Antibody substitutions against a response regulator receiver domain

The target was a Burkholderiales protein containing a response regulator receiver domain, and the sequence used may cover only that domain. Its binding site combined a largely nonpolar loop with surrounding charged and aromatic side chains. The binder was an antibody Fv.

Target sequence: MAGPVVAIVDDDASLREAIGSLLASFDIGSQKFCDAHALLASPMLADFSCFLSDVVMPGFNGFALAERLRALGHVQPMIFMTAHQGAHYAARAQALGACCLLTKPFTTDALMACMAQALEAGGSPQPTRP

Starting design: VH: EVQLVQSGAEVKKPGESLKISCKGSGYTSTDYYMHWVRQAPGQRLEWMGSISEFDSETAYNQKFKDRFVFSLDTSVSTAYLQISSLKAEDTAVYYCARTFSVAETYWGQGTTVTVSS VL: DIQMTQSPSSVSASVGDRVTITCSASQGIDEHLNWYQQKPGKAPKLLIYHISSLQSGVPSRFSGSGSGTDFTLTISSLQPEDFATYYCQYMAARSMTFGGGTKLEIK

A model of the two together, with the target as the first chain:
């Protein structure tokens, strides 16, 4: 059976590969993208189960990516990654409805807890009524 | 149509200050970066720094950490470059550039600054 | 700090010639290498992003290649409108680093 596929967006090639390998060890597929532009050009955009995105990237940042995805009708769960801590990052991630904001470096446990939450929440992508 | 329109040419004397404006239109304000790039006569393009539209956080090329200040007024979609204590070596064309994606960088028309005694 | 070294600094060429410009980074820059064209008195114009992807409206005679630290812009058959200065540019998350430029002149 086909499992979930996560879009990984980060300009650090080593981190993209490491995350992809980790997800594969939990039977989670992934596709890797070097920036937001590359993701938005993907023909599989609607098919991803979850977006895992760095905040600070060349071109537009991960928050702008999330806004663009929503404007295009893509409502899959978002997880953000950042090397920087600050209340304004957390507030922005929350305002965008992100499942988590992970601070780099993050542990395997932190990432997988967020991933489990995001993949379970993926059944409620829109502002829906229970 | 995205446009960045910069303020007009300036002729200044050493020791004076100036403030270049860069007004954007044709887009909605989002979480993007505004860059400033300098080009002295006959010289290469030289990145001066950037300012984040999200939180106004600046990143300066080390060469331009003194005397050069970036700012934003998001209510009028305008970025500013302020240069204090002008020197003859500040004679250049100054560009603003806004990145929407790695494939979409829009440039202002440039502001010519001449500093002479 | 990443340094971008471009060569040659100038090229004299005729219409129809194949022209190659090289760009070297002081360390690996992954995929974020762009090429710009600048004509006198004008702002730079993006030609190529992600090493080899043509910007919309750029003629197919322009191509980019390379990896790691070494990159190349090629114009396969030079046209009169191609006489300009060309820059490579590394785009980091919040910064840009330009090469020294290559002035392409007729003859």
């Amino acid at each position: 059976m086909a499992g979930p596929v996560v879009a990984i967006v980060d300009d650090d090639a080593s981190l993209r590969e490491a995350i992809g390998s980790l997800l594969a060890s939990f039977d989670i597929g992934s596709q890797k993208f070097c920036d937001a532009h590359a993701l938005l050009a993907s023909p599989m955009l609607a098919d991803f189960s979850c977006f895992l995105s760095d905040v600070v990237m060349p071109g537009f940042n991960g928050f702008a990516l999330a806004e663009r995805l929503r404007a295009l009708g893509h409502v899959q769960p978002m997880i953000f990654m950042t090397a920087h801590q600050g209340a304004h990052y957390a507030a922005r991630a929350q305002a965008l409805g992100a499942c988590c904001l992970l601070t780099k470096p993050f542990t395997t446990d932190a990432l997988m807890a967020c991933m489990a939450q995001a993949l379970e929440a993926g059944g409620s992508p829109q502002p829906t009524r229970p | 149509e995205v446009q960045l329109v910069q303020s007009g040419a300036e002729v200044k004397k050493p020791g004076e200050s100036l403030k270049i404006s860069c007004k954007g239109s044709g887009y909605t304000s989002t979480d993007y970066y505004m860059h400033w790039v300098r080009q002295a006569p006959g010289q290469r393009l030289e990145w001066m720094g950037s300012i984040s539209e999200f939180d106004s956080e600046t990143a300066y090329n080390q060469k331009f950490k003194d005397r050069f200040v970036f700012s934003l007024d998001t209510s009028v979609s305008t970025a500013y470059l302020q240069i204090s204590s002008l020197k003859a070596e500040d004679t250049a064309v100054y560009y603003c550039a806004r990145t929407f994606s790695v494939a979409e960088t829009y440039w202002g028309q440039g502001t010519t600054v001449t500093v002479s005694s | 700090d990443i340094q971008m070294t471009q060569s040659p600094s100038s090229v004299s060429a005729s219409v129809g010639d194949r022209v190659t410009i090289t760009c070297s980074a002081s360390q690996g820059i992954d995929e974020h290498l762009n090429w710009y064209q600048q004509k006198p008195g004008k702002a730079p114009k993006l030609l190529i992003y992600h090493i080899s992807s043509l910007q919309s409206g750029v003629p197919s005679r322009f191509s980019g290649s390379g990896s790691g630290t070494d990159f190349t812009l090629t114009i396969s058959s030079l046209q009169p409108e191609d006489f300009a200065t060309y820059y490579c540019q590394y785009m980091a998350a919040r910064s840009m680093t330009f090469g020294g430029g290559t002035k392409l002149e007729i003859k």

Heavy and light chain residues carry the prefixes H: and L:, target residues carry none, and numbering is sequential along each chain. All structures and binding effects here were computed, and experiments would be needed to confirm them.

In the starting model, the target loop from V56 to N61 met both chains. L:A93 lay against V56 and M57, while L:M91, L:H32 and H:V102 gathered around P58, and H:Y32 and H:S101 touched F60. Nearby, L:H32 and L:H50 hydrogen bonded to D35, and salt bridges joined H:D31 to R92 and L:D30 to R16. Each trial was compared with the parent sequence, meaning the best design up to that point.

Trial 1 was L:A93→W, in CDR-L3. Following this substitution, predicted binding was greatly reduced. The alanine methyl group had rested against V56 and M57, but with tryptophan the complex could not be modelled reliably. The likely reading was that a bulky indole had no room beside this loop, and alanine was retained.

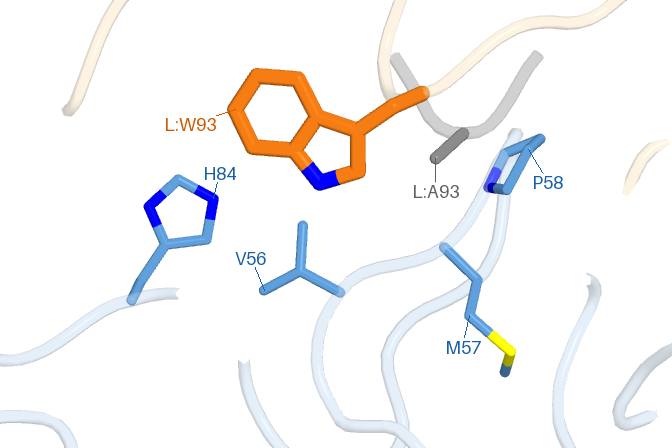
L:A93→W beside V56, M57, P58 and H84, with the old side chain in gray, the new one in orange and target residues in blue. Only one of the repeated predictions is pictured each time, with dashes for its possible hydrogen bonds; a bond that most other predictions lack is treated as absent in the text.

Trial 2 tested H:S101→L, in CDR-H3. If this substitution were made, binding would probably be severely compromised. Serine had fitted against H37 and F60, whereas leucine gave no dependable binding arrangement. Aromatic neighbors often welcome a hydrophobic side chain, but here its size may have outweighed that attraction. Serine stayed.

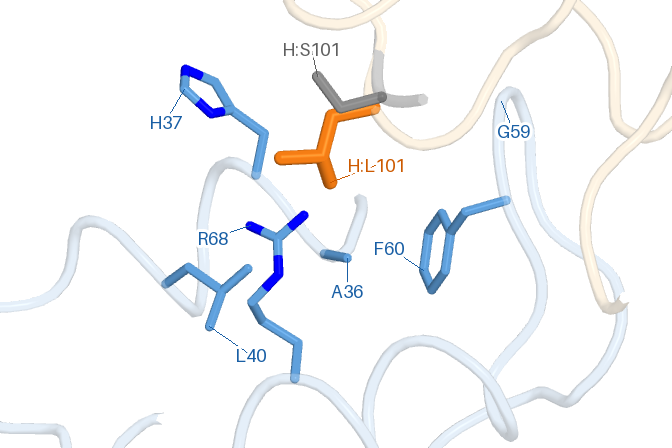
H:S101→L with target residues including H37, G59, F60 and R68.

Trial 3, H:D55→E in CDR-H2, gave what was probably a better binder. Aspartate had touched H88 and hydrogen bonded to it, while glutamate only grazed V56, H88 and Y89. An extra methylene gave the same charge more reach, although these faint contacts did not explain the gain. The variant became the parent sequence.

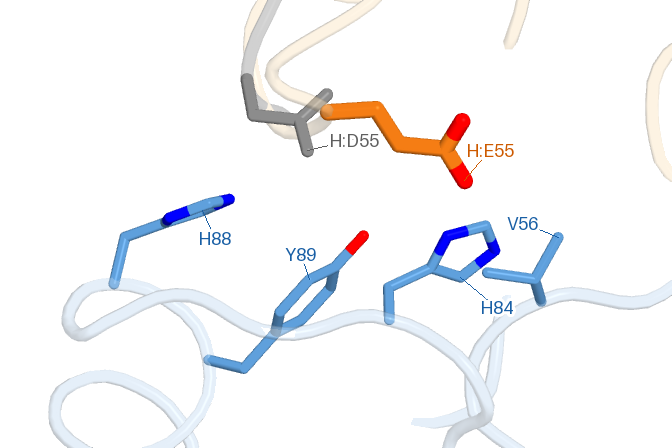
H:D55→E near V56, H84, H88 and Y89, with the old binder superimposed on the new pose.

Trial 4 introduced H:F100→L, in CDR-H3. As a result, predicted affinity held about steady. Phenylalanine had only brushed G59 and F60, and leucine likewise brushed F60, suggesting that the ring contributed little. Elsewhere, R16 switched its salt bridge from L:E31 to L:D30, and L:H50 lost contact with C34. The substitution was not carried forward.

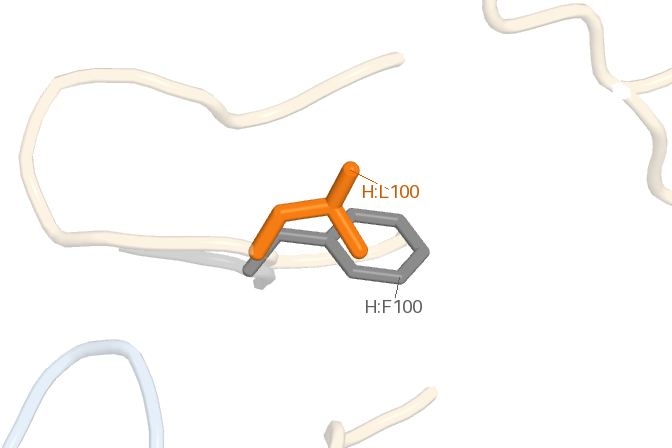
H:F100→L, with no target residue close enough to be drawn.

Trial 5 paired H:D31→N in CDR-H1 with H:S56→G in CDR-H2. Following these substitutions, modelled binding was reduced. H:D31 had formed a salt bridge with R92 while sitting near the like charge of E67. Asparagine hydrogen bonded to both and kept the backbone hydrogen bond to N61. Glycine lost serine's faint contact with H88, and new hydrogen bonds linked H:S29 to E67 and H:T99 to the G59 backbone. Either the missing salt bridge or a more flexible CDR-H2 could have been responsible, and neither substitution was kept.

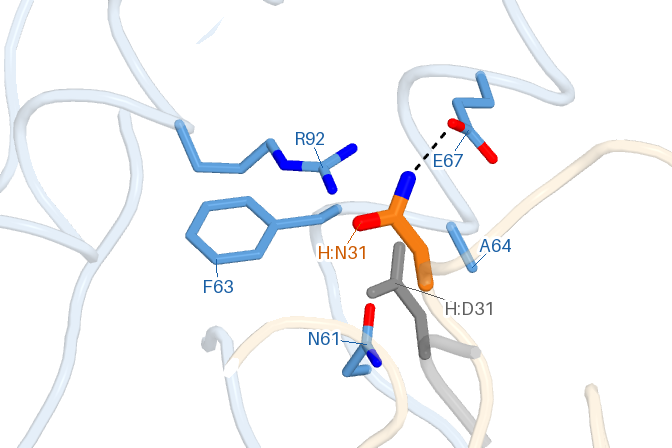
H:D31→N with N61, F63, A64, E67 and R92.

Trial 6 was H:S52→E, in CDR-H2. If it were made, binding would probably be compromised. Serine had no consistent target contact, and glutamate barely reached N61 and Y89. The model gained a salt bridge from H:E104 to R68 and the hydrogen bond from H:T99 to G59, but placing a charge at the interface without a positive partner may have cost more. The parent sequence stood.

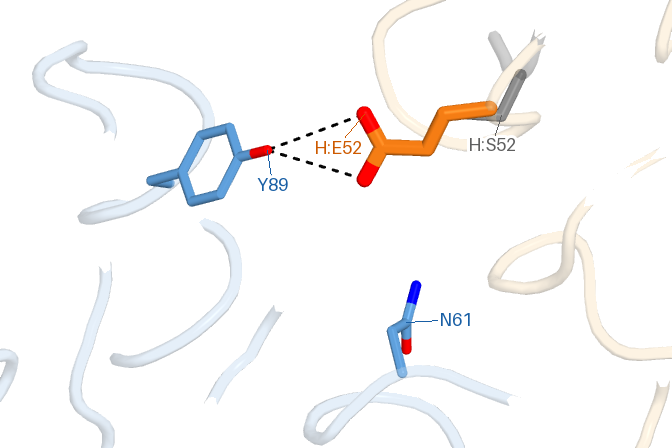
H:S52→E with N61 and Y89.

Trial 7, L:E31→D in CDR-L1, gave what was probably a much worse binder. In the parent sequence, glutamate lay against C34 and formed a salt bridge with R16. With aspartate, the antibody could not be placed on the target with confidence. Since the charge was unchanged, reach seemed to matter, and glutamate was retained.

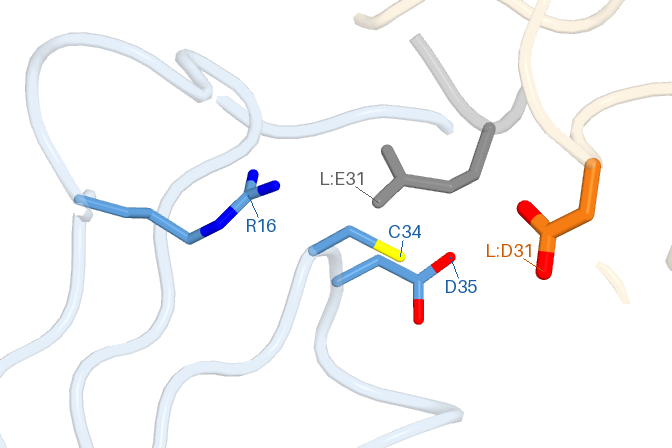
L:E31→D with R16, C34 and D35.

Trial 8 introduced L:A93→V. As a result, predicted affinity decreased. Alanine had contacted both V56 and M57, whereas valine contacted only V56, and L:H32 also lost its contact with C34. Together with the tryptophan result, this suggested a tight space in which even a modest branched side chain disturbed the fit. Alanine again stayed.

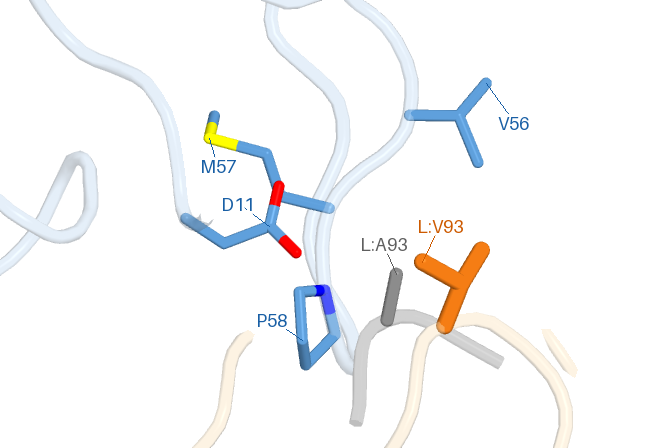
L:A93→V with D11, V56, M57 and P58.

Trial 9 was H:T105→V, in CDR-H3. Following this substitution, predicted binding was enhanced. Neither residue made lasting contact with the target, but H:T99 gained a hydrogen bond to the G59 backbone and H:A103 settled against H37. Exchanging a hydroxyl for a methyl group may have adjusted the antibody loop, although both contacts had also appeared in poorer variants. H:V105 joined H:E55 in the parent sequence.

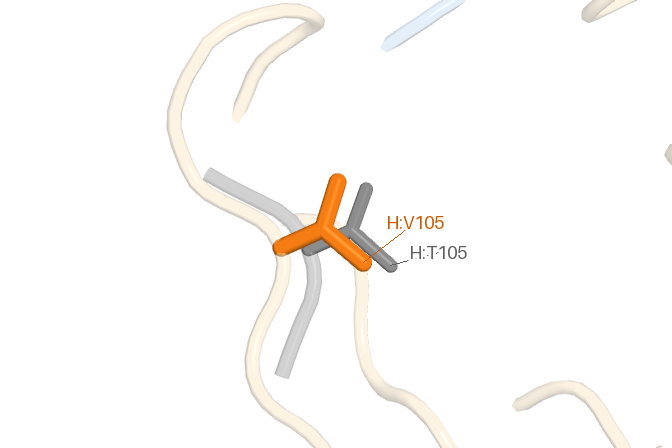
H:T105→V, with no target residue near enough to be shown.

Trial 10 combined L:M91→L and L:R94→L, in CDR-L3. If both were made, binding would probably be improved. L:L91 preserved methionine's nonpolar contact with P58, while L:L94 gave up arginine's contact with V56. In the heavy chain, H:Y33 came to rest on G59 and F60 and H:E55 on Y89, as H:A103 eased away from H37. The gain may have reflected a shift across the interface, and could not be assigned to either substitution alone. Both entered the parent sequence.

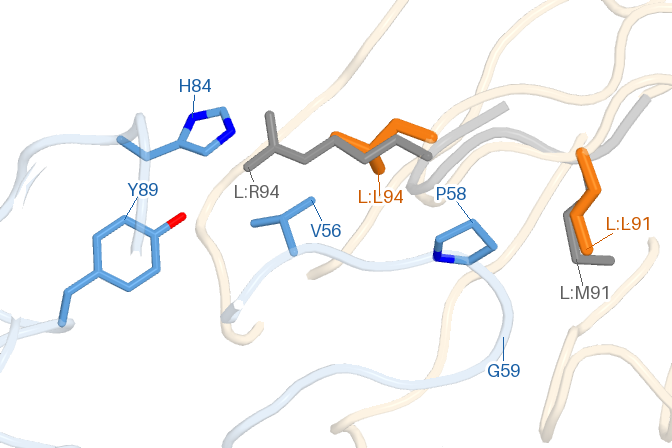
L:M91→L and L:R94→L with V56, P58, G59, H84 and Y89.

Trial 11, H:A103→S in CDR-H3, gave what was probably a worse binder. Alanine had scarcely touched H37, and serine hydrogen bonded to it, while H:D31 lost contact with A64. A hydroxyl gives up bonds to water when it enters an interface, so the new bond may not have repaid that cost. Alanine was kept.

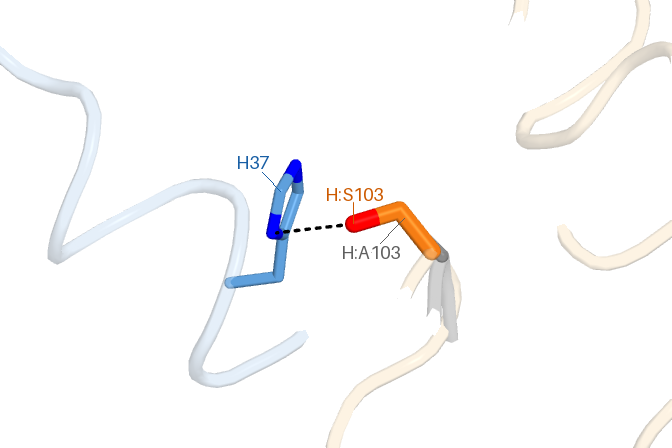
H:A103→S with H37.

Trial 12 combined H:D31→N and H:Y33→M, in CDR-H1. As a result, predicted affinity decreased sharply. Asparagine again exchanged the R92 salt bridge for hydrogen bonds to E67 and R92, and methionine lost the contacts that tyrosine had made with G59 and F60. New contacts elsewhere with H37, R68 and H88 did not compensate. The larger drop than in trial 5 hinted that the tyrosine ring mattered, but the parent sequences differed and neither substitution was tested alone. Both were discarded.

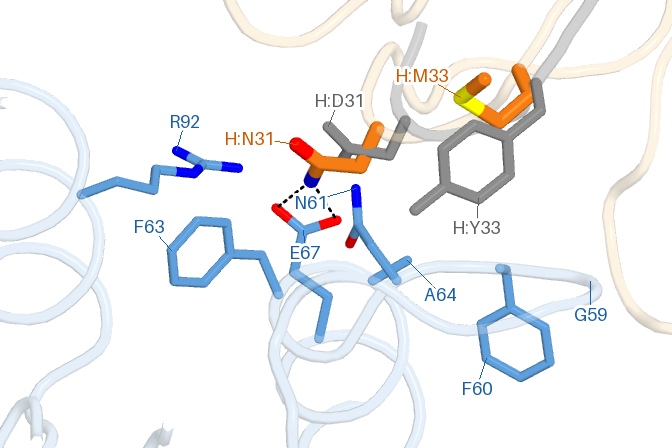
H:D31→N and H:Y33→M with target residues including G59, F60, N61, E67 and R92.

Trial 13 was L:D30→K, in CDR-L1. Following this charge reversal, modelled binding was greatly reduced. Aspartate had lain against A13 and hydrogen bonded to its backbone, despite the nearby negative charge of D12. Lysine instead contacted D11 and formed a salt bridge with it. A short carboxylate can accept a hydrogen bond from a backbone amide, as lysine's side chain cannot, and that fit was apparently worth more than the new charge pair. Aspartate stayed.

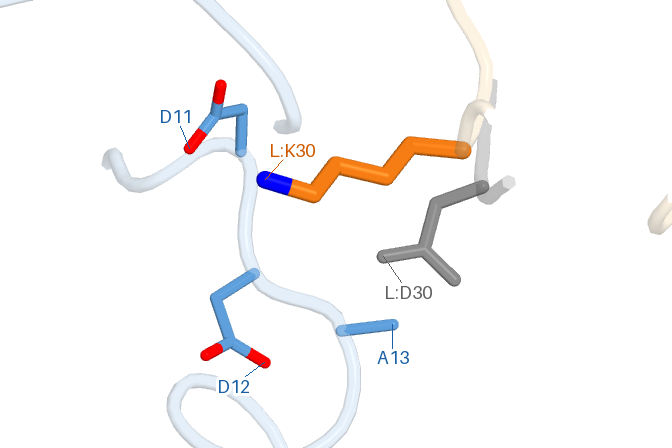
L:D30→K with D11, D12 and A13.

Trial 14 tested H:T99→I, in CDR-H3. If it were made, binding would probably be compromised. Threonine had hydrogen bonded to the G59 backbone, whereas isoleucine merely lay against G59, and H:E55 shifted its packing from Y89 to H88. This stretch of backbone seemed to prefer a polar partner, and threonine was retained.

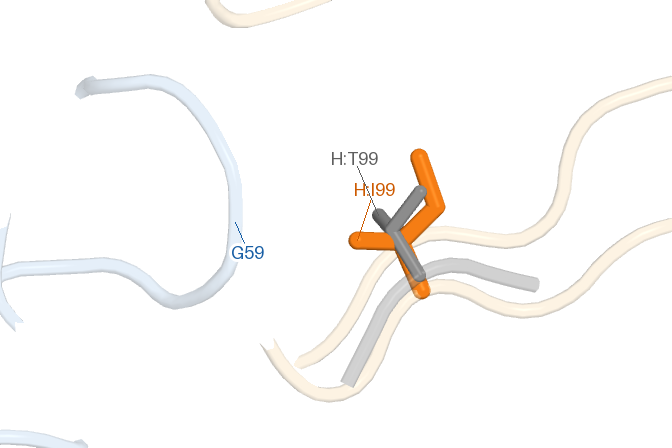
H:T99→I with G59.

The best design overall came from trial 10 and carried H:D55→E, H:T105→V, L:M91→L and L:R94→L. It was predicted to be a far better binder than the starting design, and its interface was modelled with confidence.

Final design: VH: EVQLVQSGAEVKKPGESLKISCKGSGYTSTDYYMHWVRQAPGQRLEWMGSISEFESETAYNQKFKDRFVFSLDTSVSTAYLQISSLKAEDTAVYYCARTFSVAEVYWGQGTTVTVSS VL: DIQMTQSPSSVSASVGDRVTITCSASQGIDEHLNWYQQKPGKAPKLLIYHISSLQSGVPSRFSGSGSGTDFTLTISSLQPEDFATYYCQYLAALSMTFGGGTKLEIK

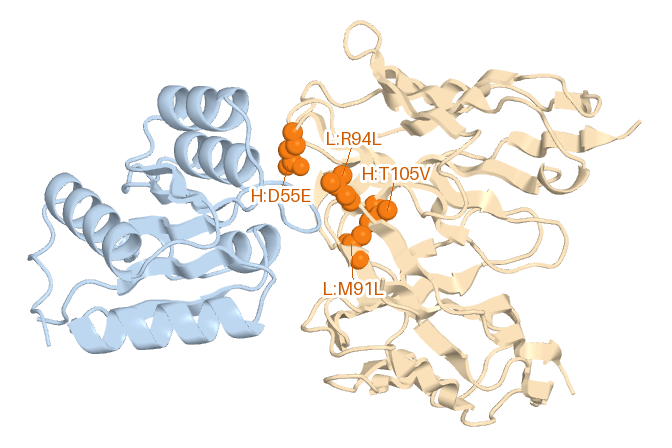
The whole final complex, with the target in pale blue, the binder in pale orange and side chains that differ from the start as orange spheres.

The predictions favored a binder that fitted closely around the target's V56 to N61 loop. That meant a small L:A93 against V56 and M57, aliphatic L:L91 and H:V102 at P58, aromatic H:Y32 and H:Y33 with a small H:S101 at F60, and the H:T99 hydroxyl at the G59 backbone. Beside the loop, aromatic H:F54 met F63 and R92, and the longer acid H:E55 reached N61, H88 and Y89. Valine was preferred to threonine at H:105, away from direct contact.

Around the rim, the favored model kept acidic side chains at H:D31 for R92, L:E31 for R16 and L:D30 for the A13 backbone, with hydrogen bonds from H:E57 to H84 and from L:H32 and L:H50 to D35. The predictions argued against added bulk at L:93 or H:101, a shorter acid at L:31, lysine at L:30, glutamate at H:52, serine at H:103 and isoleucine at H:99. They also cautioned against judging a substitution by one new hydrogen bond or salt bridge without asking what it displaced.